Mutational trials of a minibinder against a STAS-like domain-containing protein

The target is a STAS-like domain-containing protein from Lactobacillaceae.

Target sequence: MKKIELSFDSSLRGLVGFSYGKENFKEQVENQVNSNFDEEIEIIFPDNITRIASSFTQGFFNKLISTYGYYDVIKHVTVKTQSDGLTRRVFKGLE

Starting binder sequence: SLGLSPEEMVALLAKASPESRARLRAQIGSANPKDIVQAYLELKNDPEAAEDPEWDREAMRLIEELVREAQ

Predicted starting complex, target first:
């Protein structure tokens, strides 16, 4: 399992926006996912993030889902946040 | 409360000054008008998702302020 720790400005508490999500995936994740998507990955949000809007989630995972399909993404990708509630809402935002 | 369609809000936020864009980036990470309006609607319509409700209110207040200023 590969762990990818996301980085954001330490003053930022909430993440919103499809375009912002896409940008962050491209800048922080894309180069670490191998082309055959055969490695499980864990995406780790820093503890200062307390809100992740579904728009951010949709943008962030857009390339993975469009490339590999929803079911392969949820099979290979896990998310860690500061709370179980926030983590569940990230996955709910992918549906 | 604003009486505007999402499309009208997008158009108004597209005119945001550099100062307004900096405020949006600092508060919510994005200054893209479509992102902002989509987020505004999500924050407004799903308050139970807020682990920090004060942050949600601050974000919505800023978005509403900037939309009103652009009118």
């Amino acid at each position: 399992m590969k762990k990818i720790e996301l980085s954001f400005d330490s003053s930022l508490r909430g993440l919103v926006g499809f375009s912002y999500g896409k940008e962050n995936f491209k800048e922080q994740v894309e180069n670490q996912v191998n082309s055959n998507f055969d490695e499980e990955i864990e995406i780790i949000f820093p503890d200062n993030i307390t809100r992740i809007a579904s728009s951010f989630t949709q943008g962030f995972f857009n390339k993975l889902i469009s490339t590999y399909g929803y079911y392969d993404v949820i099979k290979h990708v896990t998310v860690k946040t500061q709370s179980d509630g926030l983590t569940r809402r990230v996955f709910k935002g992918l549906e | 409360s604003l009486g505007l369609s999402p499309e009208e809000m997008v158009a108004l936020l597209a005119k945001a000054s550099p100062e307004s864009r900096a405020r949006l980036r600092a508060q919510i990470g994005s200054a893209n008008p479509k992102d902002i309006v989509q987020a505004y609607l999500e924050l407004k319509n799903d308050p139970e998702a807020a682990e920090d409700p004060e942050w949600d209110r601050e974000a919505m207040r800023l978005i509403e302020e900037l939309v009103r200023e652009a009118q």

All structures and binding effects described here are computational predictions rather than measurements.

Trial 1 introduces N32Q, E42W and E58W into the starting binder, the first reference, and predicted binding goes down. The variant has no reliable placement on the target. In the reference, loop residue Asn32 grazes target Ser19, Glu42 in helix 3 hydrogen-bonds to the side chain and backbone of target Ser54, and Glu58 in helix 4 pairs with target Arg13. Tryptophan cannot reproduce either carboxylate interaction, a plausible cause.

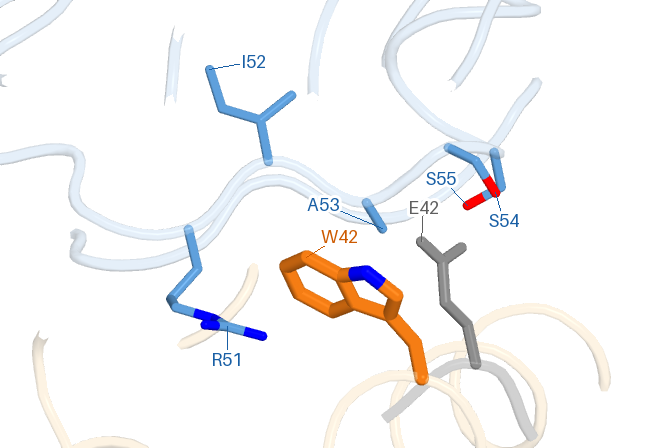
E42W beside target Arg51, Ala53, Ser54 and Ser55; close-ups show the old side chain in gray, the new in orange and target residues in blue. Only one of the repeated predictions is pictured each time, with dashes for its possible hydrogen bonds; only those that persist from model to model count as bonds in the text.

Trial 2 tests mutant D35Y/A49E; predicted binding is greatly diminished. Binder Asp35, in helix 3, hydrogen-bonds to the target backbone at Phe18, Ser19 and Tyr20, while loop residue Ala49 rests against target Arg89. The mutant's arrangement is uncertain, so neither mutation can be singled out.

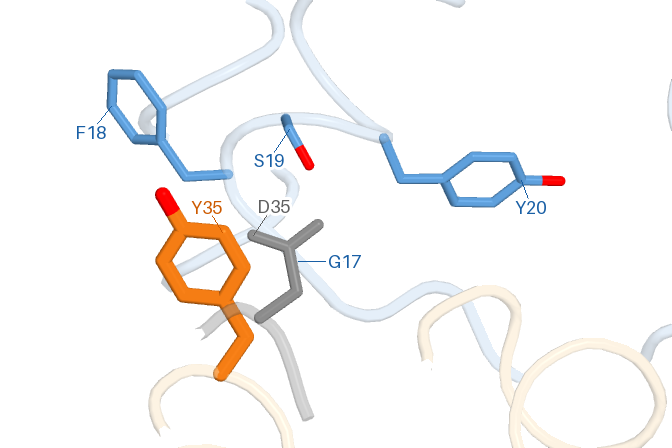
D35Y beside target Gly17, Phe18, Ser19 and Tyr20.

In trial 3, Q38L with W55N appears to impair modelled binding severely, leaving no dependable docking. Binder Gln38 in helix 3 lies against target Ser55, and Trp55 in helix 4 covers target Arg13, Gly14 and Arg51. Asparagine is probably too small to replace that broad ring.

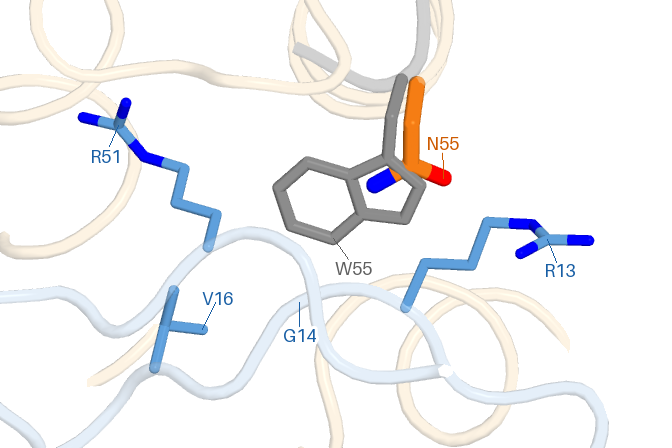
W55N beside target Arg13, Gly14, Val16 and Arg51.

In trial 4, D52W/E58Y is predicted to bind far worse than the reference. Loop residue Asp52 and Glu58 both form salt bridges with target Arg13. Replacing them with neutral rings may explain why no convincing complex emerges.

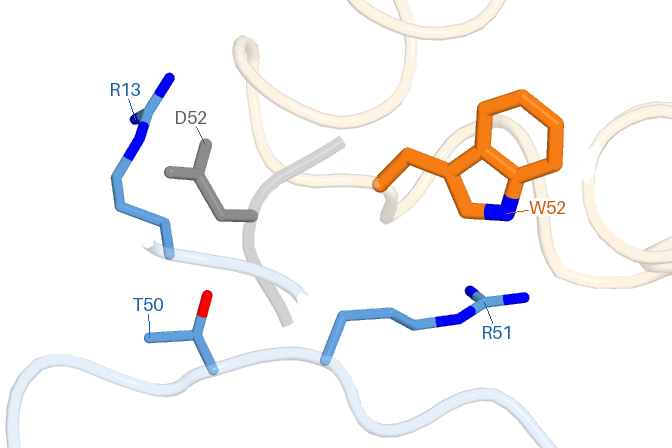
D52W, overlaid on the earlier pose, beside target Arg13, Thr50 and Arg51.

Trial 5 combines S30Y, E51F and D56W, and computed binding falls. In the binder's loops, Ser30 touches target Tyr20, and Glu51 hydrogen-bonds to target Gln82, Ser83 and the Leu86 backbone. Asp56 in helix 4 pairs with target Arg51. The new geometry is unresolved, but bulky aromatics seem poor substitutes at these polar contacts.

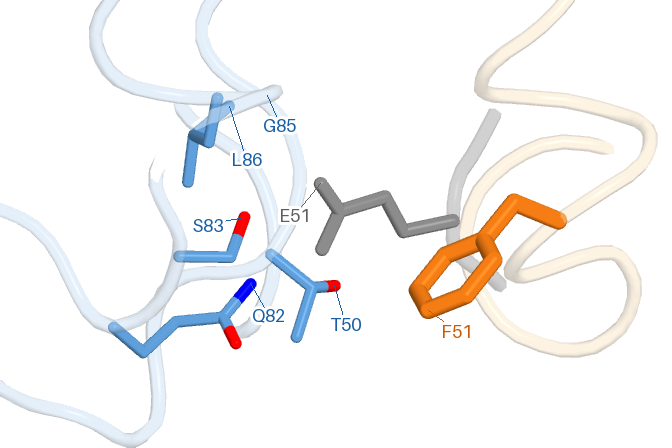
E51F, overlaid on the earlier pose, beside target Gln82, Ser83 and Leu86.

Trial 6 tests mutant I28W/N32I; expected binding is sharply diminished. Binder Ile28 in helix 2 makes a hydrophobic contact with target Val16, whereas Asn32 is peripheral. Tryptophan may be too large, or isoleucine may disturb the loop; without a trustworthy structure, both remain conjecture.

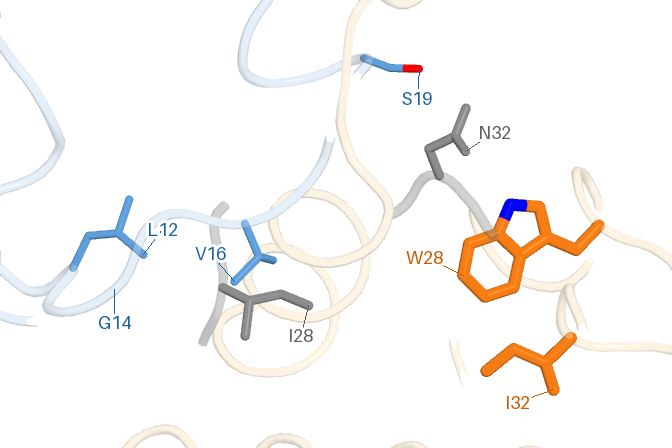
I28W and N32I, overlaid on the earlier pose, beside target Leu12, Gly14, Val16 and Ser19.

In trial 7, I28F with A50Y appears to improve modelled binding. Binder Phe28 preserves the contact with target Val16. Loop residue Ala50 only brushes target Arg51, but Tyr50 lies against both Arg51 and Arg89, and binder Asp52 gains a hydrogen bond to target Thr50. Aromatic rings pack well against arginine, although either mutation could be responsible. This variant becomes the reference.

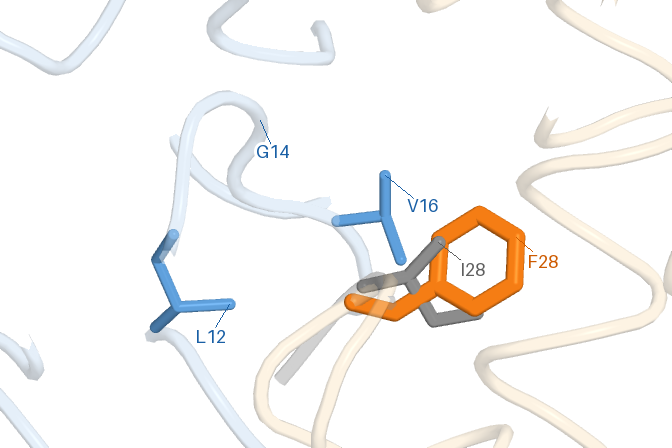
I28F beside target Leu12, Gly14 and Val16.

In trial 8, A26E/D35F/E42A is predicted to bind far worse than the reference, with no settled orientation. Binder Ala26 in helix 2 has only marginal contact with target Leu12. Phenylalanine and alanine, however, cannot make the side-chain hydrogen bonds of Asp35 and Glu42. Losing these together, including the link to target Ser54, may be costly.

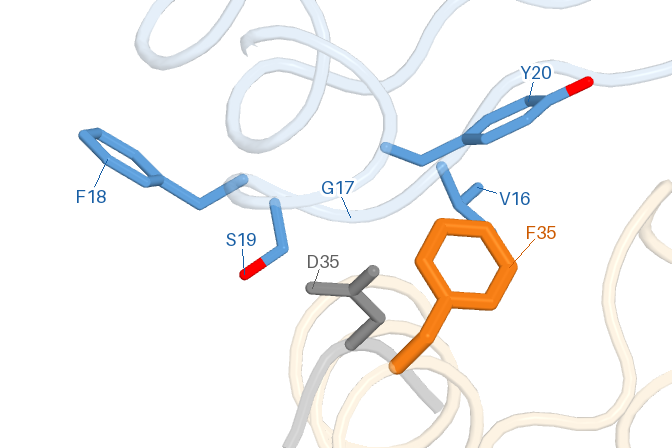
D35F beside target Gly17, Phe18, Ser19 and Tyr20.

Trial 9 pairs Q38V with L43A in helix 3, and predicted binding drops steeply. Val38 loses the contact Gln38 makes with target Ser55, while Ala43, like Leu43, scarcely reaches target Arg51. Binder Asp35 also loses its bond to the target Ser19 backbone, and Glu42 its packing against target Ser54. The shorter side chains may seat the helix less well.

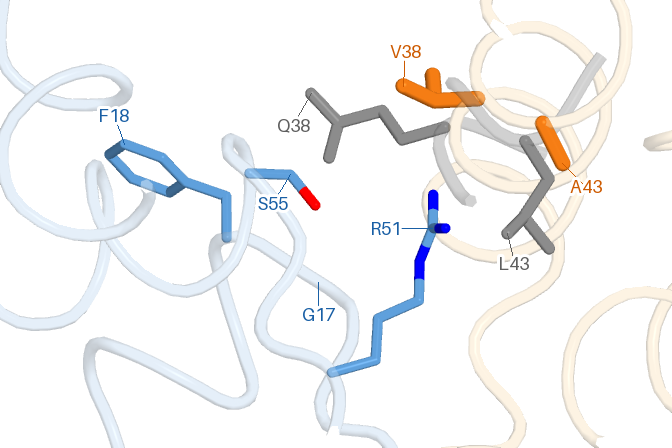
Q38V and L43A beside target Gly17, Phe18, Arg51 and Ser55.

Trial 10 tests mutant A39Y/W55D; computed binding is diminished. Binder Tyr39 in helix 3 extends alanine's contact with target Val16 to Arg51 and Ala53. Asp55 trades tryptophan's packing for salt bridges with target Arg13 and Arg51 and a hydrogen bond to Thr50. Other contacts rearrange: binder Asp52 parts from target Arg13, and binder Ser30 from target Tyr20. The new interactions apparently do not offset the losses.

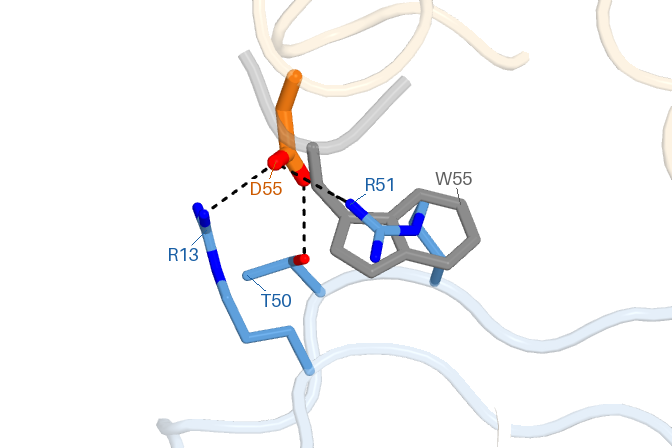
W55D, with the old binder overlaid on the new pose, beside target Arg13, Thr50 and Arg51.

In trial 11, Q38L with W55D appears to impair modelled binding greatly, and the binder cannot be placed with confidence. As in trial 3, the glutamine facing target Ser55 and the ring covering target Arg13, Gly14 and Arg51 disappear together, so their contributions remain inseparable.

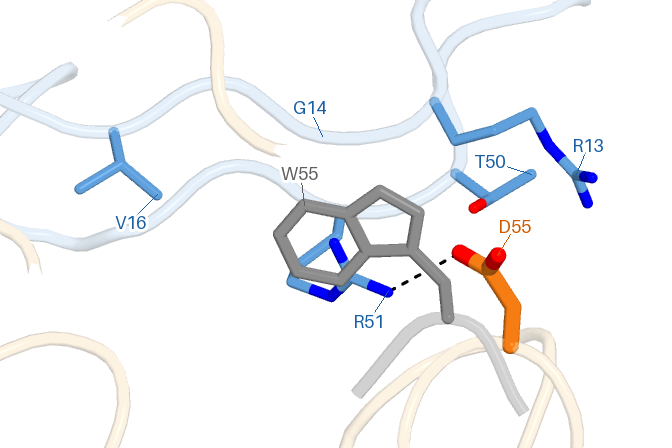
W55D beside target Arg13, Gly14 and Arg51.

In trial 12, S20D/D35Y/A49Q is predicted to bind far better than the reference. Binder Tyr35 exchanges aspartate's backbone hydrogen bonds for packing against target Gly17, Phe18 and Ser55, and binder Ser30 gains a hydrogen bond to the target Val16 backbone. Position 20 in helix 2 has no persistent target contact before or after, and Gln49 loses alanine's faint touch on target Arg89. Tyr35 is the likeliest contributor, but given trial 2, any benefit seems to depend on the surrounding sequence. This variant becomes the reference.

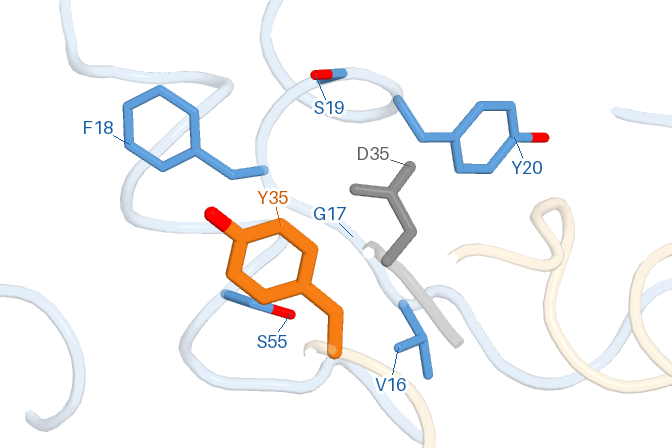
D35Y beside target Val16, Gly17, Phe18 and Ser55.

Trial 13 places D56S and E58F in helix 4, and expected binding goes down. The salt bridges to target Arg51 and Arg13, respectively, vanish, and neither replacement holds a contact. A new backbone hydrogen bond between binder Gln27 and target Gly14 apparently cannot compensate.

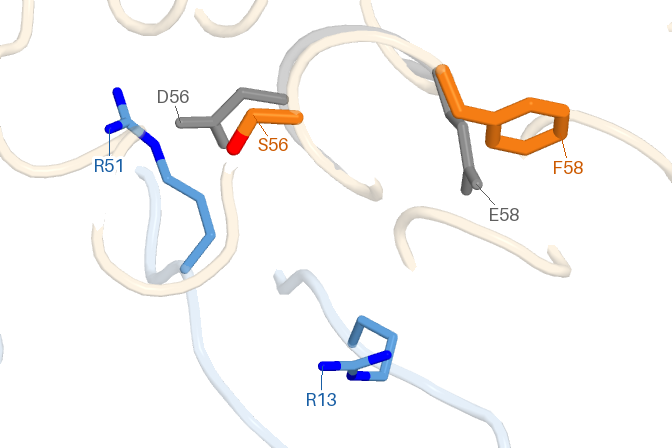
D56S and E58F beside target Arg13 and Arg51.

Trial 14 tests mutant G29F/S30I/E51Q; predicted binding is greatly diminished, and the structure is unreliable. In this reference, binder Gly29 skims target Leu12, Gly14 and Tyr20, and Glu51 only brushes target Gln82 and Ser83. Isoleucine lacks the hydroxyl with which Ser30 can bond to the target Val16 backbone, and replacing glycine may strain the loop.

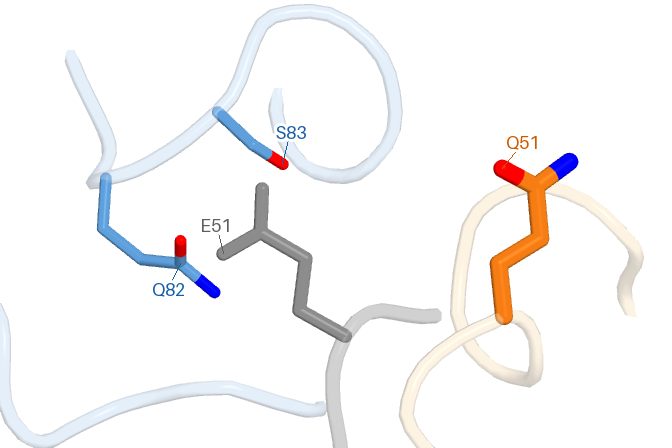
E51Q, overlaid on the earlier pose, beside target Gln82 and Ser83.

In trial 15, I36W, L43I and D46W together appear to impair modelled binding severely, giving no credible placement. Binder Ile36 in helix 3 grazes target Val16, Leu43 lies against target Arg51, and loop residue Asp46 forms salt bridges with target Arg51 and Arg89. The lost charge and the bulk of the tryptophans are plausible causes.

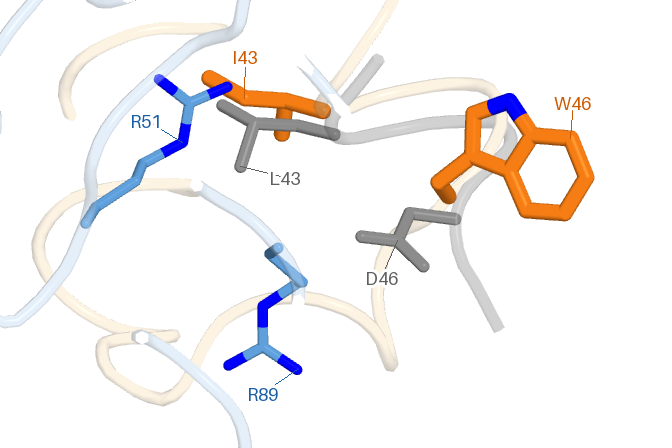
D46W and L43I beside target Arg51 and Arg89.

In trial 16, A14E/L43I is predicted to bind better than the reference. Binder position 14, in helix 1, has no lasting target contact either way, and Ile43 retains leucine's packing against target Arg51. Binder Gln49 gains a hydrogen bond to target Arg89, but the contacts do not reveal which mutation helps. This variant becomes the reference.

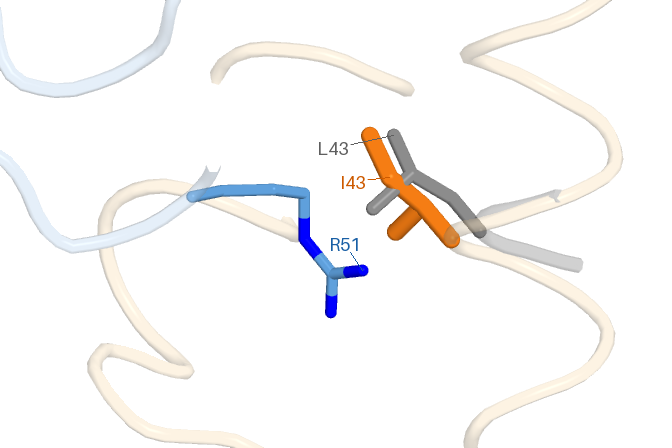
L43I beside target Arg51.

Trial 17 combines F28T and E51R, and predicted binding falls sharply. Binder Thr28 keeps phenylalanine's packing and backbone hydrogen bond with target Val16. Arg51 on the binder loses glutamate's hydrogen bonds to target Gln82 and Ser83 and its salt bridge with target Arg89, suggesting that the charge reversal is unfavorable. Binder Ser30, Gln49 and Glu58 also lose their polar links to target Val16, Arg89 and Arg13, respectively.

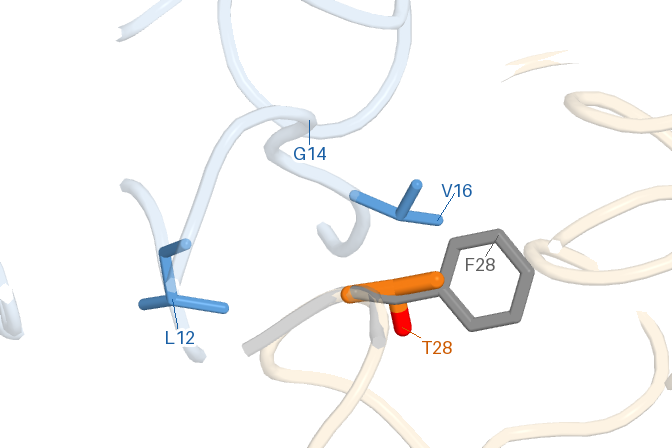
F28T beside target Leu12, Gly14 and Val16.

The best design is that of trial 16, carrying A14E, S20D, I28F, D35Y, L43I, A49Q and A50Y. Its interface is modelled with confidence, and it is predicted to bind far better than the starting binder.

Final binder sequence: SLGLSPEEMVALLEKASPEDRARLRAQFGSANPKYIVQAYLEIKNDPEQYEDPEWDREAMRLIEELVREAQ

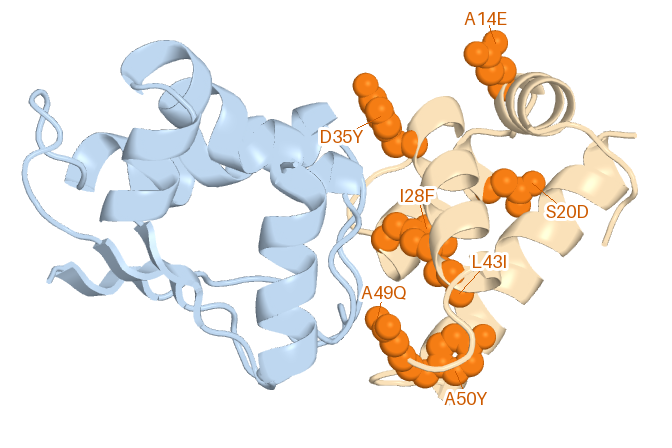
The final complex, with the target in pale blue, the binder in pale orange and side chains that differ from the start as orange spheres.

Because mutations always come in groups, individual preferences are inferences. The predictions favor a binder that meets target Arg13, Arg51 and Arg89 with carboxylates: Asp52 and Glu58 for the first, Asp46 and Asp56 for the second, and Glu51, assisted by Gln49, for the third. They also favor packing, with binder Trp55 across target Arg13, Gly14 and Arg51, Ile43 against target Arg51, Phe28 and the small Ala39 against target Val16, and Tyr35 against target Gly17, Phe18 and Ser55. Polar side chains suit binder positions 30 and 42, where serine and glutamate hydrogen-bond to the target Val16 backbone and Ser54, respectively. Binder Tyr50 accompanies a predicted gain but is not among the main final contacts.

The predictions disfavor neutralizing or reversing the binder's arginine-facing carboxylates, shrinking Trp55, putting bulky hydrophobic residues at positions 30 or 42, and replacing Gln38 with leucine or valine.